Designing a minibinder against an Arthrobacter DUF4262 protein

The target is a DUF4262 domain-containing protein from Arthrobacter, possibly one domain of a longer chain. Its site is an exposed strand edge flanked by helices and loops.

Target sequence: MCDICNGMSVRQLKEKIRMNIARHGWHATLVENGPDTPAFGYTIGLTEQRQAEILVTGRSAGEMYRMLAELAHMILAHGDRLLATVSVKVGGRRVYLAPVEEPHDVLLYAAKLYGHRLRAVQAVWADDSGHLPWQQEIPDVLTQPLYGTPPGLTPLQE

Starting binder, 73 residues: MSRLILILFPISPRRYEIAVITKDGVKELEVSDEDFRKVMSLFSLVSNPETSNDPEARERLIELLQELLRENQ

Here is the predicted structure of the unmutated complex.
């Protein structure tokens, strides 16, 4: 029996998350690759600003963390609005904000905190040519599954 | 099969706290910048489509986290 293990209850974790959100406005959760989905990351806390949480996949853990941090900073420090179906620039790269259709099935720790208030967008990054995954003729080795319905047939830029 | 979930709490530019979520509860680590980079590097291998099917990458990540948990006790 491990009565002295260094751990915390789910209640303690939720309280720590709330305190961190109060101090910094947000934080990140990273989820390991699973049988049906690649690894992904998402924010918790942006709901407090009446903003959808942000989910990202298809990049390294460090890149995903940086992308979430930059997007959260745009909202929290600059007052930007990151709306579904809008594109923004993150580090010189186009990022399209796709709606997440079933956020409660994906952003589990955000769902535990926000319940019915939870909304989410996926930050879908474009390749070096500016093409989103559904605009590529053949998907390359970095694959971003969508957590919602892809937009209609949009011509390639240029 | 439970997916490993990491919740990241920056403390300062050089120190991080990681909450590791398991079936038995949540375990907390405080890590240096160097160990944070190791965790992120290994997690990146499981995130990369070219390496995510490599069971050795997942095992290395789990072993590092277990080693860090022992050091935090």
């Amino acid at each position: 029996m491990c009565d002295i293990c260094n751990g915390m209850s789910v209640r303690q974790l939720k309280e720590k998350i709330r305190m961190n959100i109060a101090r910094h406005g947000w934080h990140a959760t990273l989820v390991e690759n699973g049988p049906d989905t690649p690894a992904f990351g998402y924010t918790i806390g942006l709901t407090e600003q009446r903003q959808a949480e942000i989910l990202v996949t298809g990049r390294s853990a460090g890149e995903m963390y940086r992308m979430l941090a930059e997007l959260a900073h745009m909202i929290l420090a600059h007052g930007d609005r990151l709306l579904a179906t809008v594109s923004v620039k993150v580090g010189g790269r186009r990022v399209y904000l796709a709606p997440v259709e079933e956020p409660h099935d994906v952003l589990l720790y955000a769902a535990k905190l926000y319940g019915h208030r939870l909304r989410a967008v996926q930050a879908v990054w474009a390749d070096d040519s500016g093409h989103l995954p559904w605009q590529q003729e053949i998907p390359d080795v970095l694959t971003q599954p969508l957590y919602g319905t892809p937009p209609g047939l949009t011509p390639l830029q240029e | 099969m439970s997916r490993l979930i990491l919740i990241l709490f920056p403390i300062s530019p050089r120190r991080y706290e990681i909450a590791v979520i398991t079936k038995d509860g949540v375990k907390e680590l405080e890590v240096s910048d160097e160990d944070f980079r190791k965790v992120m590097s290994l997690f990146s291998l499981v995130s990369n489509p070219e390496t995510s099917n490599d069971p050795e990458a997942r095992e290395r990540l789990i072993e590092l986290l277990q080693e860090l948990l022992r050091e935090n006790q």

All structures and changes in binding described here are computed predictions, not experimental observations. The binder's first strand pairs with the target's through backbone hydrogen bonds at target A28, L30 and E32. Each mutant is made from the best design so far, called the template, and compared with it.

What happens with L8->F, E17->P and F43->Y together? Binder L8 bonds to the backbone of target A28 and touches L30 and Y65. Binder E17 forms a salt bridge with target K16, and binder F43 rests against target L30, V31, E32 and A61.

Result: Predicted affinity is lower, and the template stays. The mutant cannot be placed reliably on the target. Proline lacks a backbone amide hydrogen and may disrupt the binder's second strand, but no edit is tested alone.

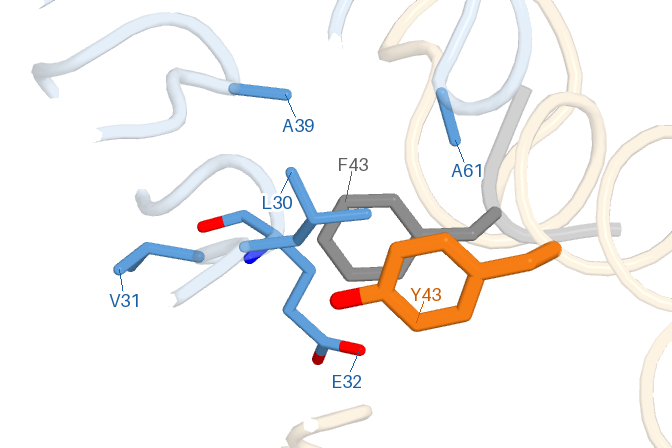
The F43->Y site near target L30, V31, E32 and A61, with old side chains gray, new ones orange and target residues blue. Throughout, dashed lines are the polar contacts of just the one model drawn; a bond that most other predictions lack is treated as absent in the text.

How does F43->Y fare alongside I7->F and E17->W? Binder I7, on the pairing strand, touches target L13, while binder E17 and F43 have the contacts just described.

Result: Predicted affinity is about the same, so nothing is kept. Binder F7 reaches target L13, I17, T29 and Y109, and binder Y43 hydrogen bonds to the backbone of target L30, V31 and E32. Binder W17 lies against target K16 and H27, without the salt bridge. Gains and losses may cancel.

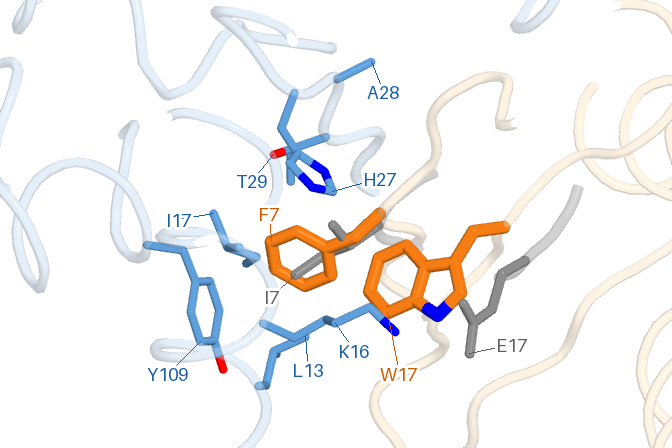
I7->F and E17->W among target L13, K16, I17, H27, T29 and Y109.

What does I7->F do alone? The isoleucine's contact is with target L13.

Result: This is a much better predicted binder and becomes the template. Binder F7 touches target L13, I17, H27, T29 and Y109, so the ring probably fills a largely hydrophobic hollow that isoleucine leaves partly empty. By inference, E17->W, F43->Y or both offset this benefit in the previous mutant.

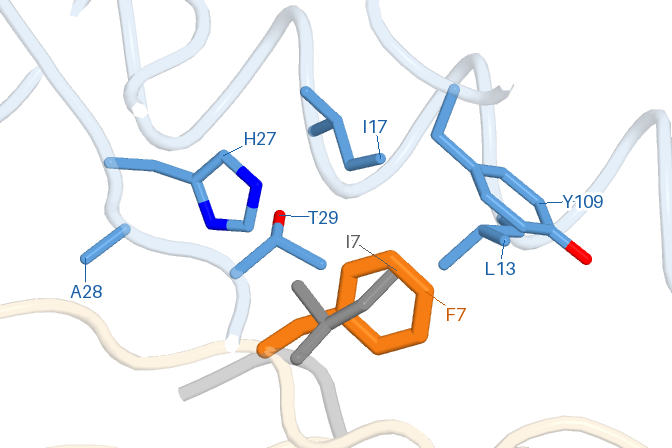
I7->F with target L13, I17, H27, T29 and Y109.

What follows from V26->I, F36->Y and R58->D? In this template, binder V26 touches target L13, binder F36 touches target Y65, and binder R58 forms a salt bridge with target E32.

Result: The mutant is a poorer predicted binder and is dropped. Binder I26 reaches target M8, V10 and L13, but binder Y36 only grazes target Y65, and binder L8 loses target L30. Binder D58 puts a negative charge near target E32, so repulsion is a plausible contributor.

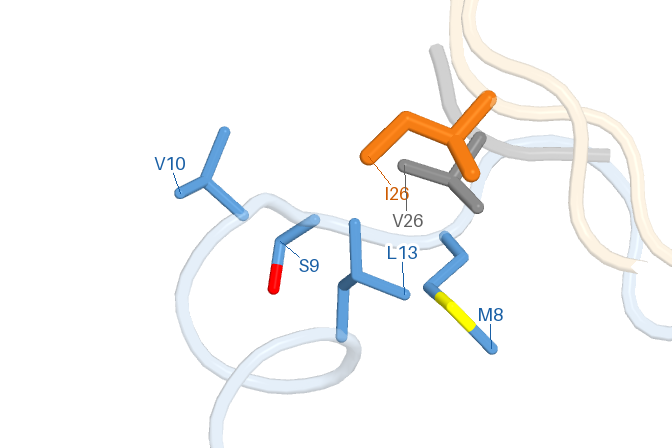
V26->I near target M8, V10 and L13, with the old binder laid onto the new pose.

What is the effect of L8->T with E28->D? Binder L8 bonds to target A28 and nestles among A28, L30 and Y65. Binder E28 forms a salt bridge with target K16.

Result: Predicted affinity is far lower, and both edits are discarded. No dependable bound structure emerges. Threonine may cover the hydrophobic patch poorly, and the shorter aspartate may struggle to reach the lysine.

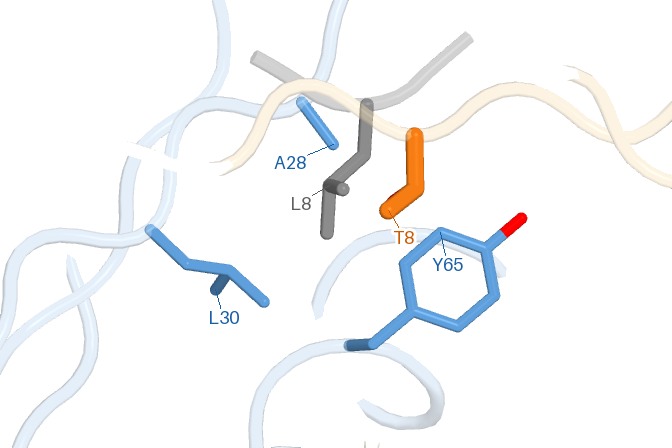
The L8->T site beside target A28, L30 and Y65.

How about S44->R alone? Binder S44, in the first helix, touches target S60 and hydrogen bonds to the backbone of target A61.

Result: This single edit gives a far poorer predicted binder and is not kept. The binding position becomes uncertain. A long, charged arginine probably cannot fit where serine approaches the target backbone so closely.

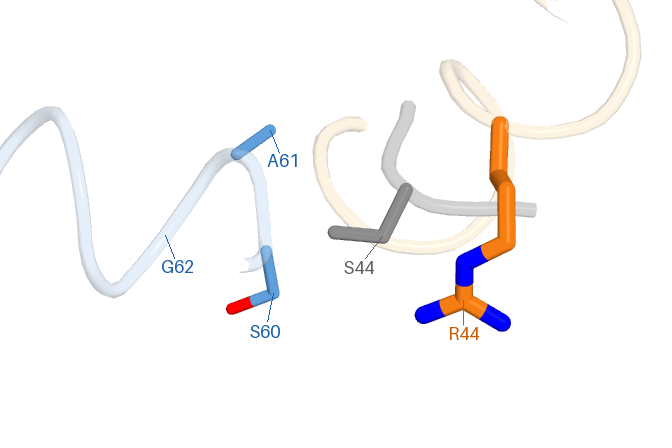
The S44->R site facing target S60, A61 and G62.

What do R3->N, L8->M and E17->D do? Binder R3 lies along target V31 to G34, hydrogen bonding to T37 and the E32 backbone. Binder L8 pairs with target A28, while binder E17 has no lasting contact in this template.

Result: Predicted affinity is much lower, so the template stands. Binder N3 only brushes the target loop and loses the arginine's hydrogen bonds. Binder M8 still touches target A28, L30 and Y65, but without the backbone bond. These losses likely outweigh the salt bridge that binder D17 makes with target K16.

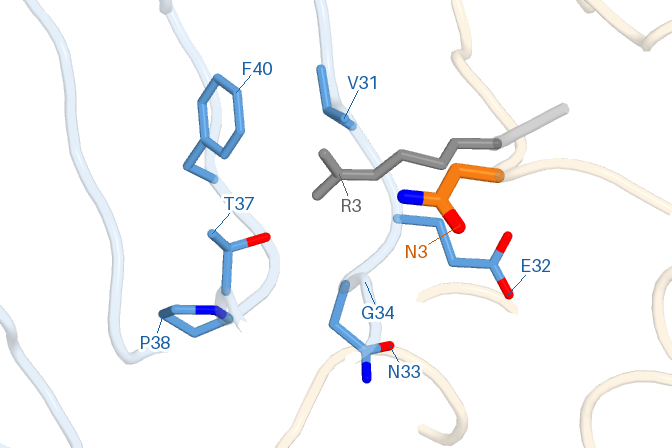
R3->N beside target V31, E32, N33, G34 and T37.

Where do I5->V and V46->A lead? Binder I5, on the pairing strand, touches target V31 and Y109, and binder V46, in the first helix, touches target E32.

Result: Predicted affinity is higher, and both edits enter the template. Binder V5 keeps target V31, and binder A46 just brushes target N33. Binder S47 now meets N33, while binder S52 loses its hydrogen bond to it. Smaller side chains may let the surfaces settle together, though the contacts do not clearly explain the gain.

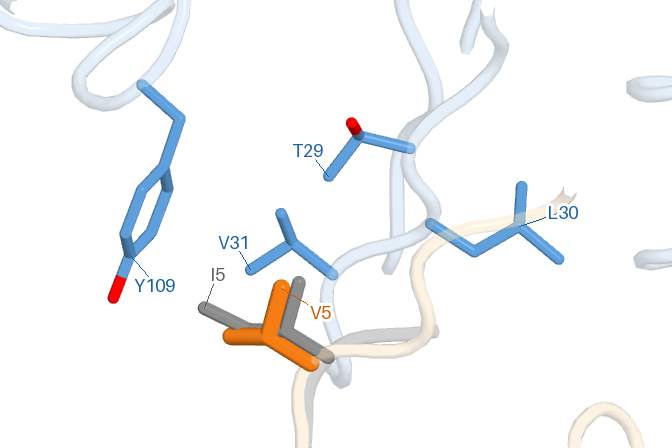
I5->V near target V31 and Y109.

What comes of L4->F, M40->G and P49->L? Binder L4 touches target E32 and bonds to it through the backbone. Binder M40 sits against target L30, A61 and G62, and binder P49 has no lasting target contact.

Result: The mutant is a much poorer predicted binder and is set aside. Binder F4 keeps the leucine's interactions and L49 stays clear of the target, but binder G40 only skims target S60 and A61. The binder shifts, and its F43 loses target A61. Glycine probably leaves a cavity and loosens the helix, although its effect is not isolated.

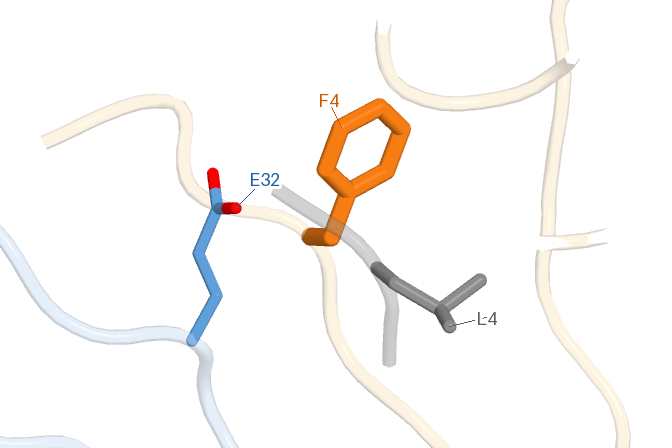
L4->F next to target E32.

How does L8->M fare when paired with K23->E? Binder L8 bonds to target A28 and touches A28, L30 and Y65, while binder K23, in a loop, only grazes target M1.

Result: Predicted affinity is lower, and neither edit is retained. Binder E23 makes no lasting contact. Binder M8 keeps the leucine's neighbors but again lacks the backbone bond, and binder Y16 and F36 lose target Y65. Leucine's shape may seat this part of the strand better.

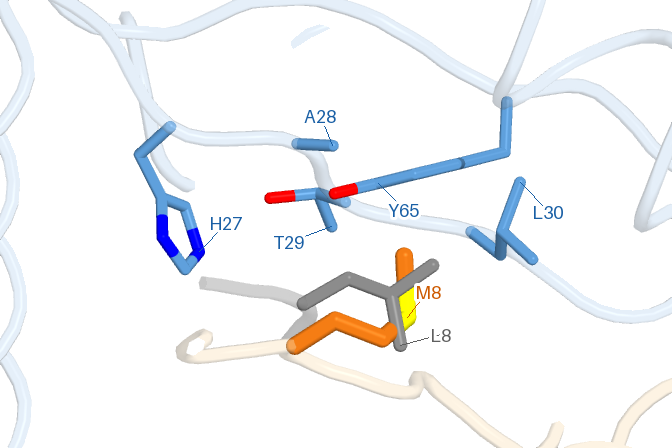
L8->M among target A28, L30 and Y65.

What about E28->L with F43->I? Binder E28 lies against target K16, and binder F43 spans target L30, V31, E32 and A61.

Result: A far poorer predicted binder emerges, leaving the template in place. Binder L28 touches target M8 and K16 but cannot complement the lysine's charge. Binder I43 retains only target A61, suggesting that a ring is needed to reach across to the target strand. Either edit could contribute.

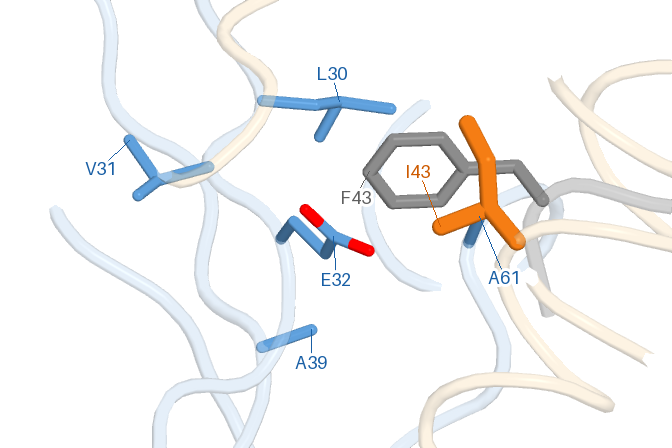
F43->I with target L30, V31, E32 and A61.

What happens with F9->T alone? Binder F9, further along the pairing strand, touches target K16, I17, N20 and H27.

Result: Predicted affinity is essentially unchanged, and so is the template. Binder T9 touches target N20 and H24 and hydrogen bonds to N20. In these fairly polar surroundings, a hydroxyl may make up for the lost ring.

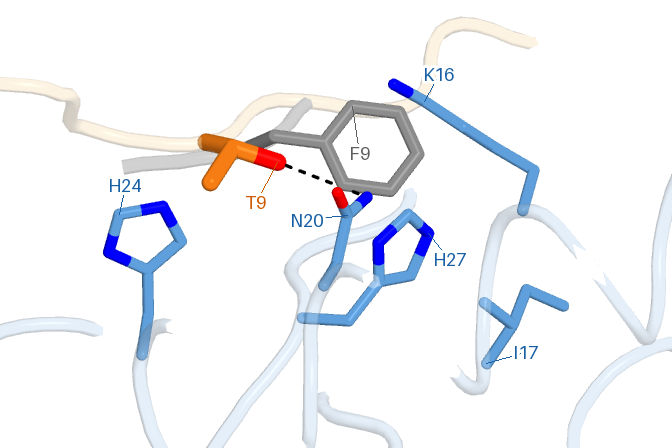
F9->T near target K16, I17, N20, H24 and H27.

And if F9->T comes with S32->D and L69->Y? Binder F9 has the same neighbors as before. Neither binder S32, in the third strand, nor L69, in the second helix, makes lasting contact with the target.

Result: This is a better predicted binder, and all three edits carry forward. Binder T9 and I11 touch target H24, while binder D32 and Y69 stay off the interface. Since F9->T alone is neutral, one or both of the other edits seem to matter, but the contacts do not show how.

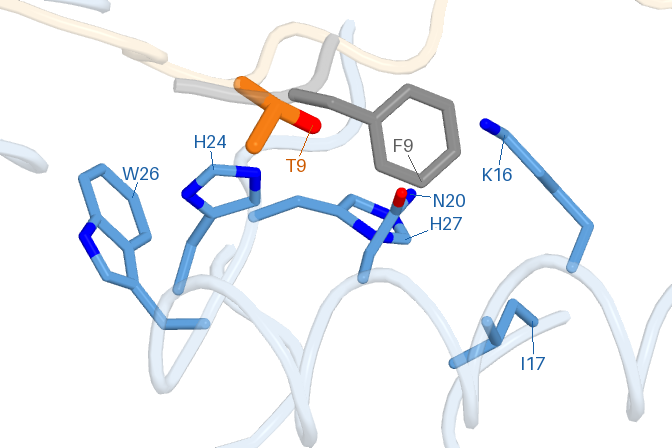
F9->T with target N20, H24, W26 and H27.

What is the outcome of L4->R with G25->W? Binder L4 bonds through its backbone to target E32, and binder G25 lightly brushes target G7 and M8.

Result: Predicted affinity is lower, so the pair is dropped. Binder R4 keeps the backbone bonds and adds a salt bridge to target E32, and binder W25 touches target N6. However, binder R58 stops resting against E32, and binder I11 loses target H24. The arginines may compete for one partner, or replacing glycine may strain the binder.

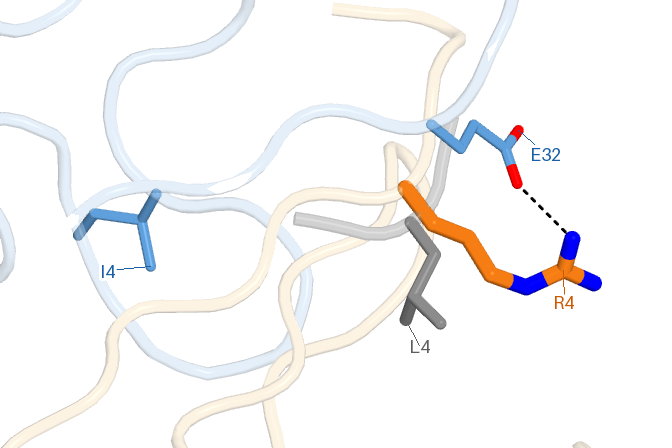
L4->R near target I4 and E32.

How do F7->T, G25->Y and S52->H fare? Binder F7 sits among target K16, I17, H27, T29 and Y109. Binder G25 grazes target G7 and M8, and binder S52 grazes target N33.

Result: Predicted affinity is far lower, and the template remains. Binder T7 keeps only target T29, binder Y25 skims target I4, and binder H52 has no lasting contact. Emptying the hollow is the likeliest cause, consistent with the gain from I7->F alone.

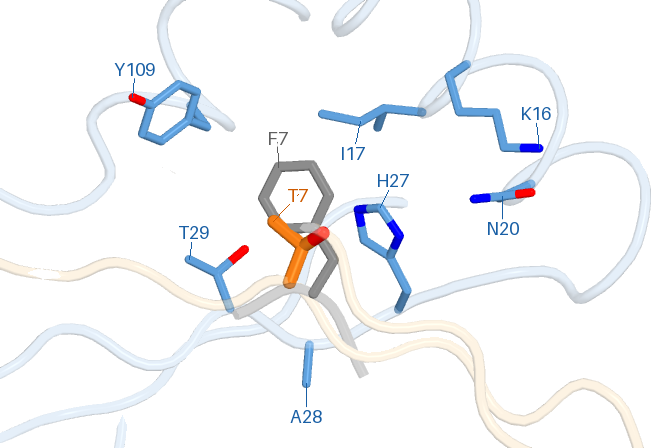
F7->T among target K16, I17, H27, T29 and Y109.

What do V26->I and S44->N do together? Binder V26 now touches target M8, while binder S44 touches target S60 and bonds to the A61 backbone.

Result: The mutant is a better predicted binder and becomes the template. Binder I26 lies against target K16, binder N44 preserves the serine's interactions, and binder R3 regains close contact with target E32. Asparagine apparently fits where arginine does not. V26->I also appears in an earlier, poorer mutant, and neither edit can be credited separately.

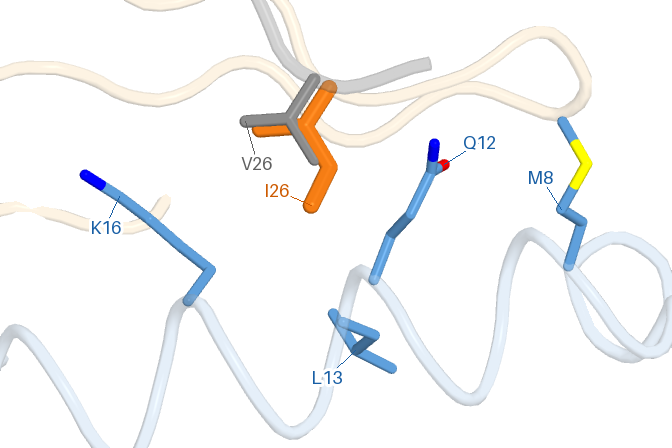
V26->I near target M8, Q12, L13 and K16.

That mutant is the best design overall, carrying I5->V, I7->F, F9->T, V26->I, S32->D, S44->N, V46->A and L69->Y. Its predicted affinity is far higher than the starting binder's, and its interface is modelled with confidence.

Final binder: MSRLVLFLTPISPRRYEIAVITKDGIKELEVDDEDFRKVMSLFNLASNPETSNDPEARERLIELLQELYRENQ

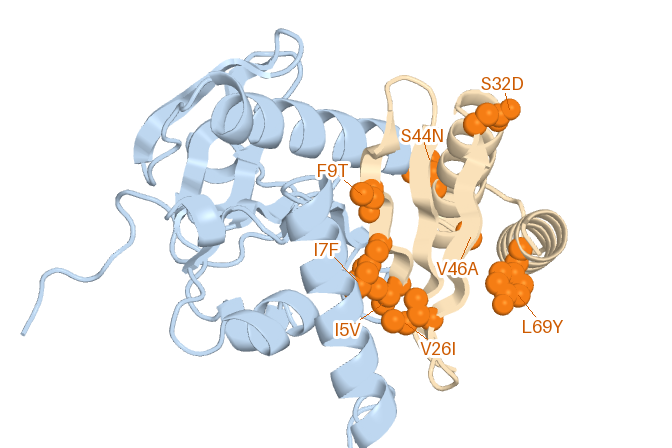
The final complex, with the target pale blue, the binder pale orange and side chains that differ from the start as orange spheres.

The predictions favor a binder strand paired through L4, L6 and L8 with target E32, L30 and A28. The clearest side-chain preference is phenylalanine at binder position 7, filling the hollow around target L13, I17, H27, T29 and Y109. Binder position 9 accepts either phenylalanine or threonine, and position 44 suits a compact hydrogen-bonding residue, serine or asparagine, against target A61.

On the evidence of combined edits, the predictions also favor hydrophobic cover of target L30, A61 and Y65 by binder L8, F36, M40 and F43, with small side chains at binder positions 5 and 46. Around this core, binder R3 holds the target loop, R58 complements target E32, and binder E17 and E28 complement target K16. They disfavor arginine at binder position 44 and, less certainly, replacing L8, shrinking R3, F7, M40 or F43, putting proline in the second strand or a large ring at position 25, and placing an acid beside target E32.